# A helical minibinder against the DUF5615 protein of Imperialibacter

## The starting design and its site

The starting design is a 94-residue minibinder that rests its second and third helices against a DUF5615 domain-containing protein from Imperialibacter. The target sequence may represent a single domain of that protein.

Target: MLLADENLSLSIILELRQADFSVFSIFDESRGVSDEEVIRLATQKSASIVTEDKDFGELVFAHQIKDCSVILLRYNSEEEKEQVTKRLLHFLFGNYPFRQTIFATISSKKTRITII

Starting design: QPPSIERIREIAEEAGGDPFKNYKMLKAYFLELLKEFGVKVSKEQMERLKTVMRRSAYEPNFDPEAMARGLTEVLLSDSSSSNKAAALALALAQ

In silico complex, binder last:
């Protein structure tokens, strides 16, 4: 299961669902929860978090989160968003479900993976 | 039509090298096979079957035989799976 944080673009959620991934949307199901609560929900659901929030990614390292994988998407335009979405789908098709807890950053030009 | 590795190959060719289209078409085909053979799978087994198809569809050189073996392994992983699952697995080996 993937968990979309509150600010993840709806178009990305729809692309993930069209690729037949199960997506729990914080926006739809649990609006206004703290980032700590998002991490707790993801751990409870055995879900990997998909987020656009760079500050959320920094919280993972500050709290030494090792209980769930996090994928941080980085883009600054609609064109980059389309490229990042395609990269995300290719990454998931090749690697999901993950064998280890990971932190990944996906931009239009590269994917960076850290085992945590 | 009977299940076959050749049918899997034909579907992949129709997808034109698009792994997302290949996955969707192969999943639709495989769901029909489950229905035709009367095979019931758990939610966990279904997710494992999807994972096999996604990873196979992502490979640069799609290998229908490797995918069929992966699907067979999942189908037979639960020993309480019926003779129906074994029949489908055998048919996919053709």
């Amino acid at each position: 299961m993937l968990l979309a944080d509150e600010n993840l673009s709806l178009s990305i959620i729809l692309e993930l669902r069209q690729a037949d991934f199960s997506v729990f949307s914080i926006f739809d199901e649990s609006r206004g929860v703290s980032d700590e609560e998002v991490i707790r929900l993801a751990t409870q659901k055995s879900a990997s978090i998909v987020t656009e929030d760079k500050d959320f990614g920094e919280l993972v390292f500050a709290h030494q989160i090792k209980d769930c994988s996090v994928i941080l998407l980085r883009y600054n335009s609609e064109e980059e968003k389309e490229q990042v979405t395609k990269r995300l789908l290719h990454f998931l098709f090749g690697n999901y479900p993950f064998r280890q807890t990971i932190f990944a950053t996906i931009s239009s030009k590269k994917t960076r993976i850290t085992i945590i | 039509q009977p299940p076959s590795i050749e049918r899997i190959r034909e579907i992949a060719e129709e997808a034109g090298g698009d792994p997302f289209k290949n996955y969707k078409m192969l999943k639709a085909y495989f769901l029909e096979l489950l229905k035709e053979f009367g095979v019931k799978v758990s939610k966990e087994q279904m997710e494992r079957l999807k994972t096999v198809m996604r990873r196979s569809a992502y490979e640069p050189n799609f290998d229908p035989e490797a995918m069929a073996r992966g699907l067979t392994e999942v189908l037979l992983s639960d020993s309480s799976s019926s003779n129906k699952a074994a029949a489908l697995a055998l048919a996919l080996a053709q």

The site spans two stretches of the target, Q18 to S22 and K86 to R99. From binder helix 2, F20 lies against target L89, H90 and F93, Y23 touches F93 and hydrogen-bonds to D20, K24 bonds to the backbone of Q18, and K27 forms a salt bridge with D20. From binder helix 3, K50 also pairs with target D20, T51 touches P97, and Y58 covers H90, F93 and G94. Binder R54 lies along target F21 and F93 and hydrogen-bonds to the backbone of D20, while binder R55 bonds to the backbone of N95, Y96 and P97.

All structures and effects described here come from computation, not from experiment. Each design is compared with the baseline, the best design up to that point.

## Helix 3 and the target backbone

The substitution R55Y is predicted to diminish binding. Arginine at this binder position hydrogen-bonds to the backbone of target N95, Y96 and P97, where a helix gives way to a loop. Tyrosine probably cannot reproduce those bonds, although the design cannot be placed reliably enough to show its contacts. R55 stays.

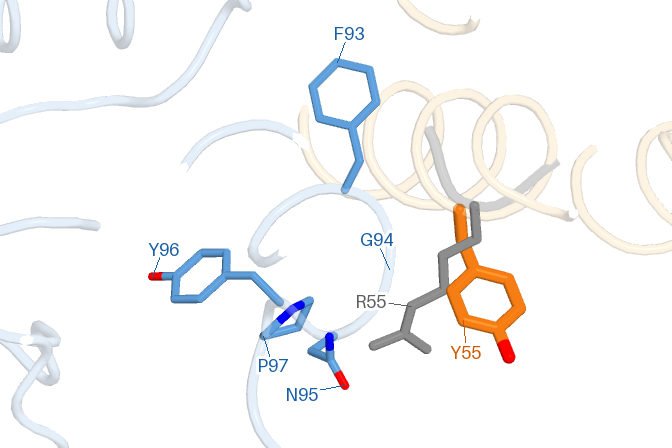
R55Y beside target F93 to P97, with the old side chain in gray, the new one in orange and target residues in blue. The close-ups each come from a single predicted structure, whose polar contacts are dashed; the text goes by what most predictions agree on, which may be fewer bonds.

With R55M, predicted affinity is much lower, and the binder's position on the target is uncertain. Methionine is long and flexible like arginine, but its side chain has neither a charge nor a hydrogen-bond donor, which suggests that reach alone is insufficient. The baseline is unchanged.

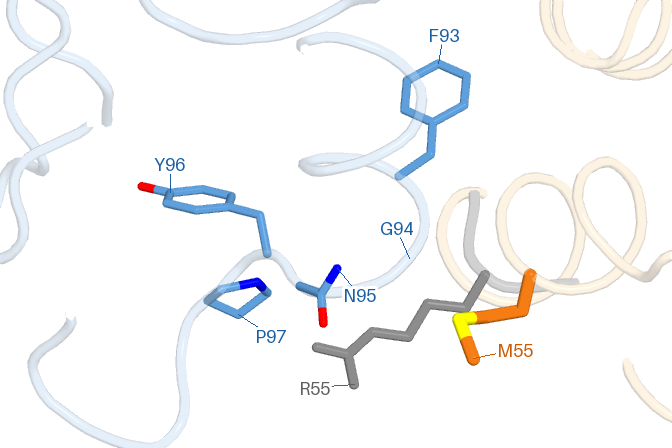
R55M with target residues F93 to P97.

Y58S is predicted to boost binding and becomes the baseline. Tyrosine covers target H90, F93 and G94, whereas serine touches only F93. Binder R54 meanwhile gains a hydrogen bond to the backbone of target A19 and a contact with D20, and binder K50 loses its salt bridge to D20. Removing the bulky ring may let helix 3 settle in a way that suits R54.

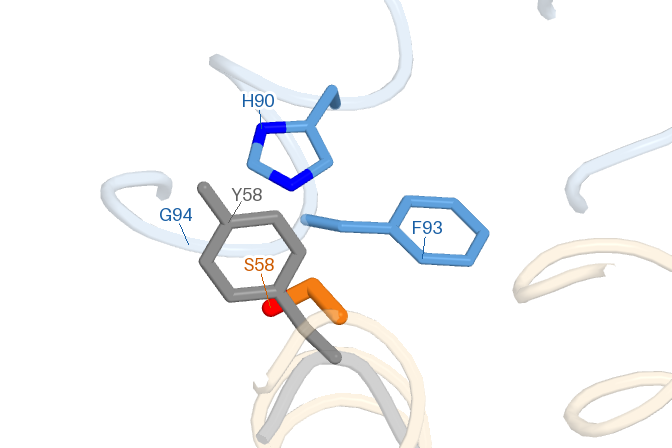
Y58S next to target H90, F93 and G94.

Predicted affinity falls sharply with R54L, which is not kept. The baseline arginine bonds to the backbone of target A19 and D20 while lying against D20, F21 and F93. No dependable placement emerges for the leucine design. A shorter, nonpolar side chain could offer some packing but none of those hydrogen bonds, a likely reason for the loss.

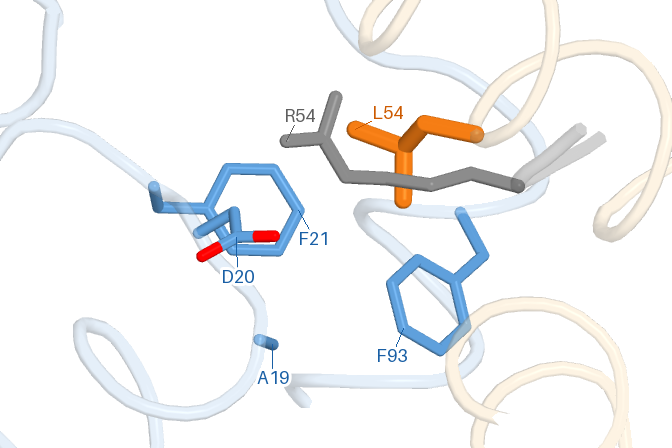
R54L among target A19, D20, F21 and F93.

R55N is predicted to diminish binding greatly and is discarded. In the current baseline, binder R55 shares a backbone-to-backbone hydrogen bond with target F93 and also bonds to the backbone of P97. With asparagine, the complex is poorly defined. Its amide can donate hydrogen bonds, but may lack the reach or charge needed here.

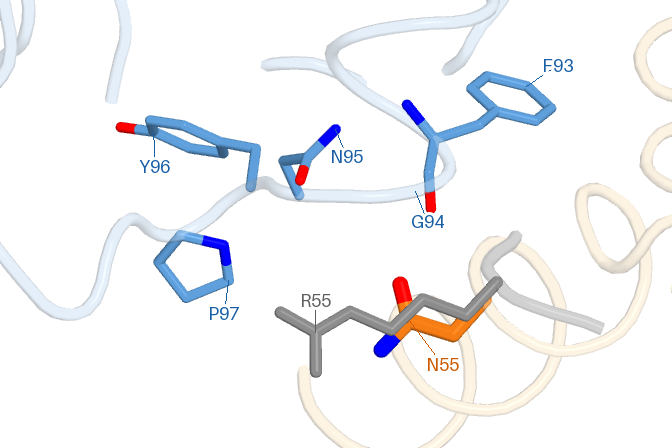
R55N alongside target F93 to P97.

## Helix 2 at target D20 and F93

Y23F gives a lower predicted affinity, so tyrosine stays. The phenylalanine ring touches target D20 and F93, but without a hydroxyl it cannot hydrogen-bond to D20. Binder K50 regains its salt bridge to D20, while binder R54 stops packing against that residue. The restored bridge apparently does not make up for these losses.

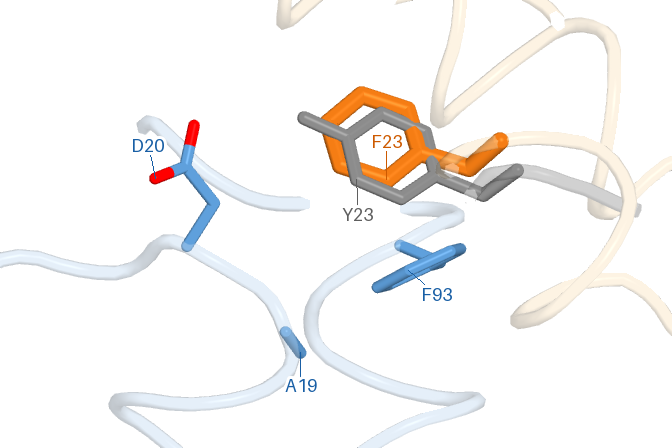
Y23F near target A19, D20 and F93.

At the same position, Y23I is predicted to diminish binding severely and is set aside. Isoleucine lacks both the hydroxyl that bonds to target D20 and the ring that meets F93, and its own contacts cannot be assigned. The larger penalty than for phenylalanine suggests that ring and hydroxyl each contribute.

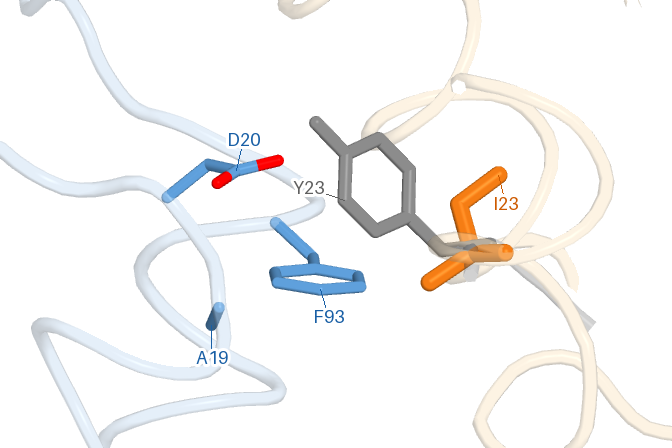
Y23I, superimposed on the baseline pose, with target A19, D20 and F93.

## The periphery and the contact face of helix 3

I8M leaves predicted affinity about the same and is not adopted. The position lies in binder helix 1, where neither isoleucine nor methionine makes lasting contact with the target. Exchanging one hydrophobic side chain for another appears to be tolerated here.

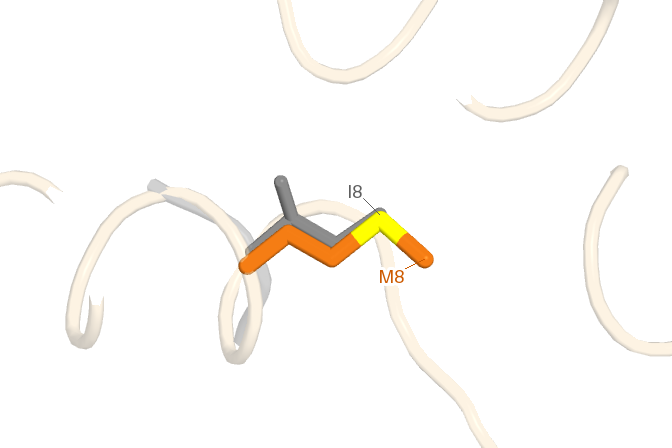
I8M, with no target residue near enough to be drawn.

S56A has no appreciable effect on predicted binding, and the baseline keeps serine. Although it follows binder R55 in helix 3, neither residue at this position engages the target steadily. Successive side chains on a helix point in different directions, so the neighbour of an important residue may matter little.

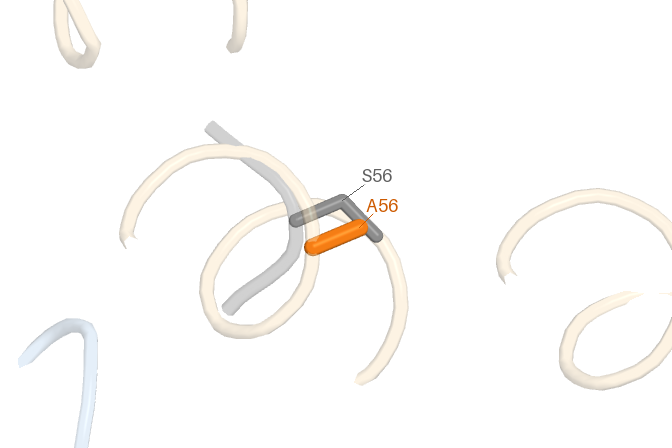
S56A, with no target residue within drawing range.

For R55T, predicted affinity is much lower, and the substitution is dropped. The arginine's bonds to the backbone of target F93 and P97 give way to an unresolved interface. Threonine is probably too short to reach the loop, and its branching near the backbone is generally unfavorable in a helix.

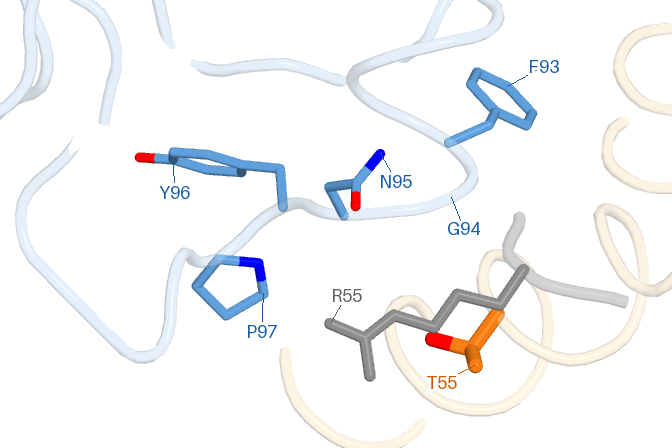
R55T beside the target segment from F93 to P97.

R55I is also predicted to diminish binding strongly, so arginine remains. The model does not settle on an arrangement to replace the bonds to target F93 and P97. Aromatic, aliphatic and small polar replacements have all fared worse here, which points to a need for arginine's combination of length, charge and hydrogen-bond donors.

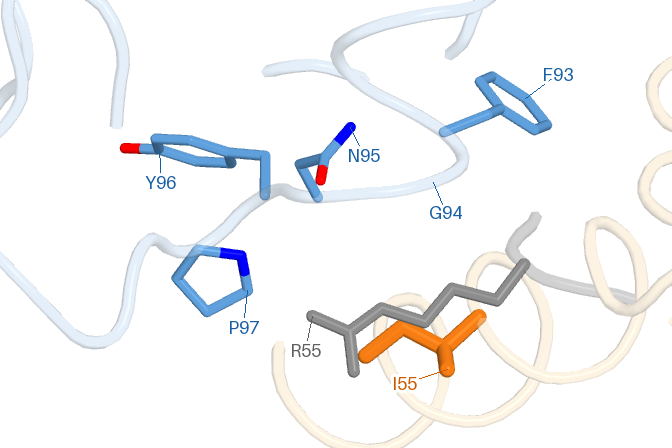
R55I with target F93, G94, N95, Y96 and P97.

R54F lowers predicted affinity by a wide margin and is not retained. A phenyl ring might seem a good partner for target F21 and F93, but it cannot make the arginine's bonds to the backbone of A19 and D20. With the placement uncertain, the loss of those bonds is a plausible explanation only.

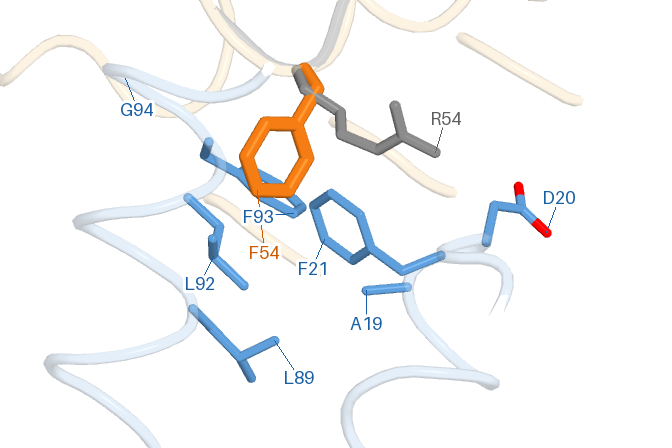
R54F, overlaid on the baseline pose, with target residues including A19, D20, F21 and F93.

Predicted binding is essentially unchanged by the charge reversal R48E, which is not carried forward. Neither side chain at this helix 3 position stays in contact with the target. The salt bridge from binder K50 to target D20 reappears, without evident benefit.

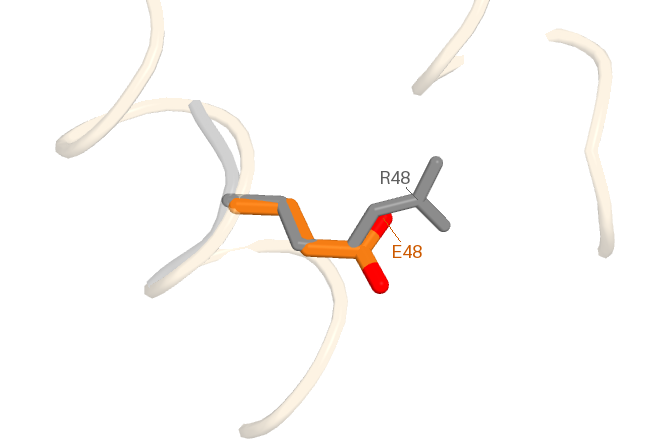
R48E, with no target residue close enough to appear.

With K50F, predicted affinity is higher, and this design, which also carries Y58S, becomes the baseline. The lysine it replaces touches target D20 without forming a salt bridge, and phenylalanine keeps that contact. Binder Y23 gains a contact with target A19, while binder R54 no longer packs against D20. Since binder K27 already pairs with D20, the charge at position 50 may be dispensable, and a rigid ring may fit better.

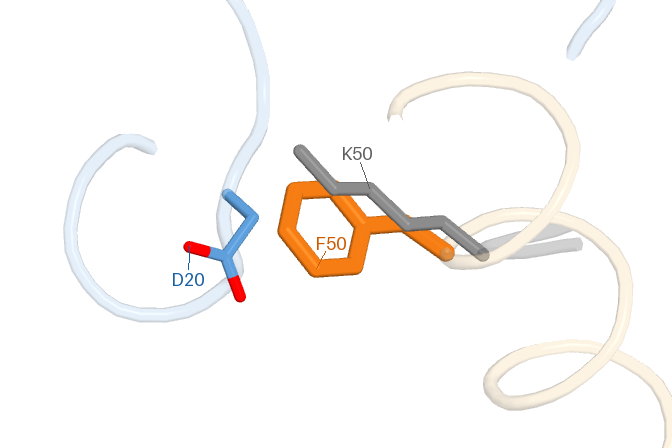
K50F next to target D20.

S58H is predicted to boost binding further and joins K50F in the baseline. Serine reaches only target F93, whereas histidine meets H90, F93 and G94. The original tyrosine touches the same residues, so coverage alone does not explain the preference. The smaller histidine ring may fill this patch while still letting binder R54 bond to the backbone of target A19.

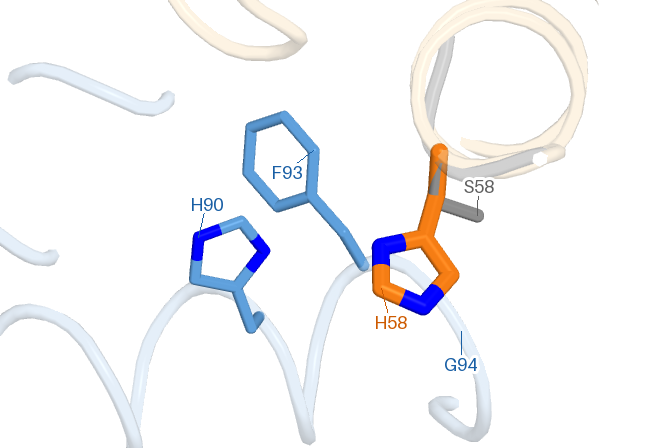
S58H with target H90, F93 and G94.

T51V makes little difference to predicted affinity, and threonine is retained. Threonine only grazes target Y96 and P97, while the similarly sized, nonpolar valine rests against P97. A hydrogen bond from binder E47 to target S22 is lost, so the gain and the loss may cancel.

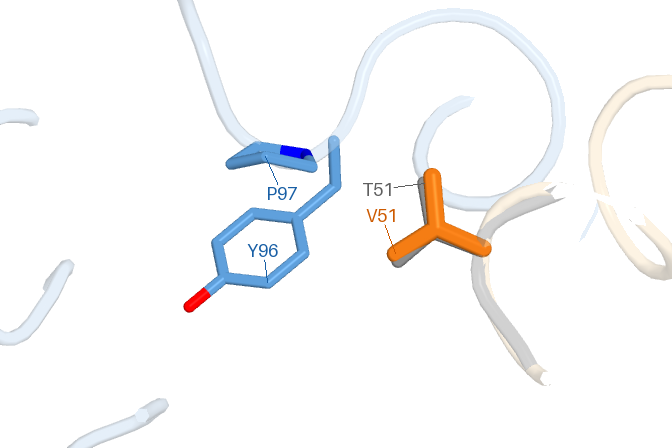
T51V near target Y96 and P97.

R54Q is predicted to diminish binding substantially and is rejected. Glutamine preserves the contacts with target F21 and F93 and the bond to the backbone of A19, but loses the bond to the backbone of D20. Binder R55 gains a bond to the backbone of target N95. So large a drop with so much preserved suggests that the D20 bond, the positive charge or both are important.

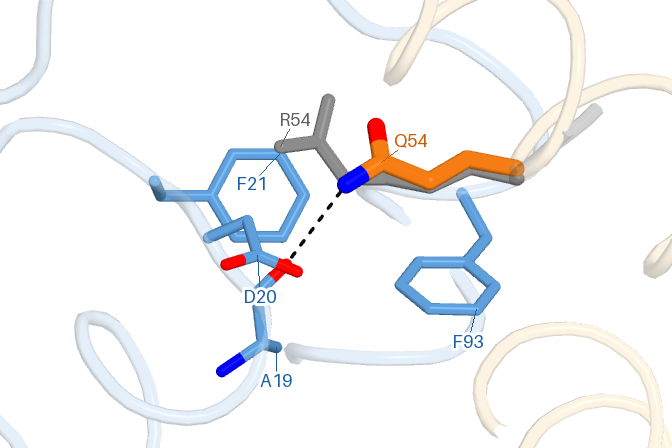
R54Q beside target A19, D20, F21 and F93.

## Helix 2 at target D20 and H90

Predicted affinity is far lower with K27Y, so lysine stays. Binder K27 lies against target D20 and forms a salt bridge with it, whereas the tyrosine design has no well-defined position on the target. With phenylalanine already at position 50, this substitution removes the remaining lysine partner of D20, which may explain why an aromatic ring suits one position and not the other.

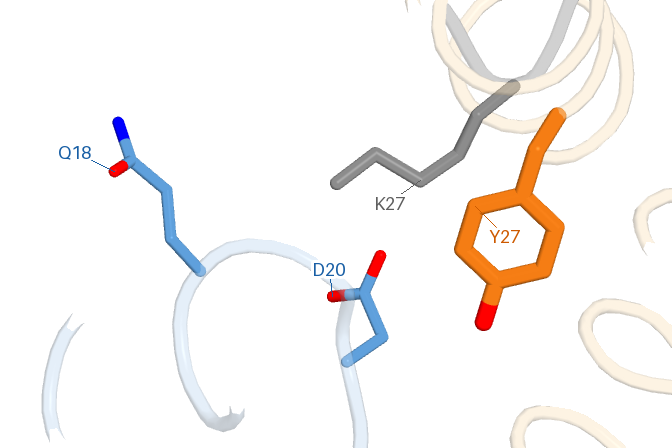
K27Y, laid onto the baseline pose, with target Q18 and D20.

P19Y leaves predicted binding about level with the baseline and is not taken up. Proline touches target H90, and tyrosine keeps that contact while adding one with F93 and a hydrogen bond to the H90 backbone. Neighbouring binder F20, however, gives up target L89 and H90 and gains A19. That rearrangement may offset what tyrosine adds.

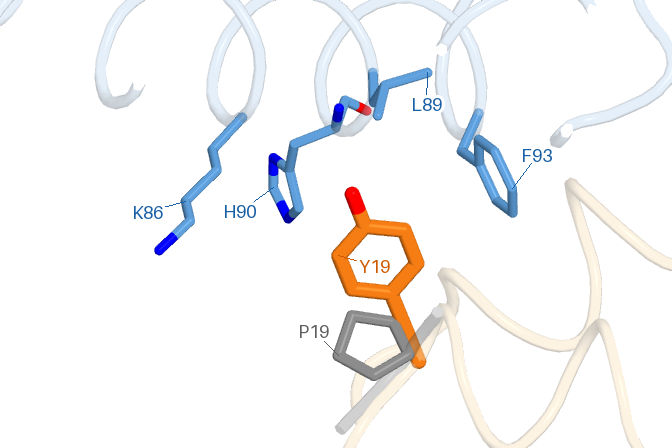
P19Y among target K86, L89, H90 and F93.

## The final interface

The best design overall differs from the start by K50F and Y58H, the latter reached by way of serine. Its predicted affinity is much higher than that of the starting design, and its interface is modelled with confidence.

Final design: QPPSIERIREIAEEAGGDPFKNYKMLKAYFLELLKEFGVKVSKEQMERLFTVMRRSAHEPNFDPEAMARGLTEVLLSDSSSSNKAAALALALAQ

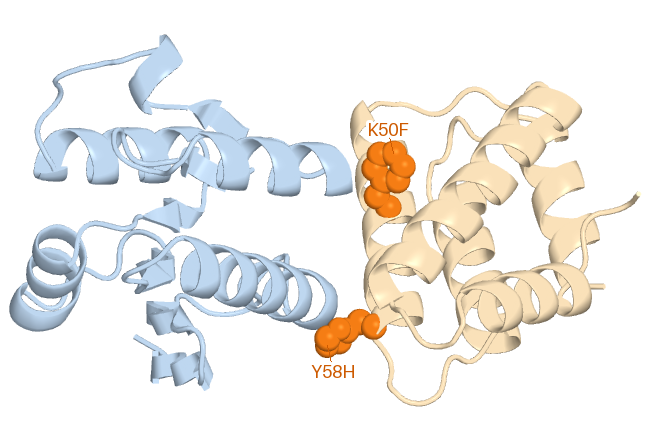
The whole final complex, with the target in pale blue, the binder in pale orange and the side chains that differ from the start as orange spheres.

The predictions favor a binder that surrounds target D20, covers F93 and offers hydrogen bonds to exposed backbone. Arginine is preferred over every replacement tried at binder positions 54 and 55. R54 bonds to the backbone of target A19 and D20 while lying against F21 and F93, and R55 bonds to the backbone of Y96 and P97 despite the like charge of target R99 nearby. The D20 side chain appears best served by a tyrosine hydroxyl at binder position 23 and a positively charged lysine at 27.

Around these residues, the predictions favor phenylalanine over lysine at binder position 50 and a compact histidine ring at 58, against target H90, F93 and G94. Binder F20 covers target K86, L89, H90 and F93, and binder E47 bonds to S22, although neither is tested by substitution. The changes tried at binder positions 8, 19, 48, 51 and 56 are about neutral. The changes to avoid are uncharged replacements for R54, R55 or K27 and removal of the hydroxyl or ring of Y23, all of which are predicted to diminish binding.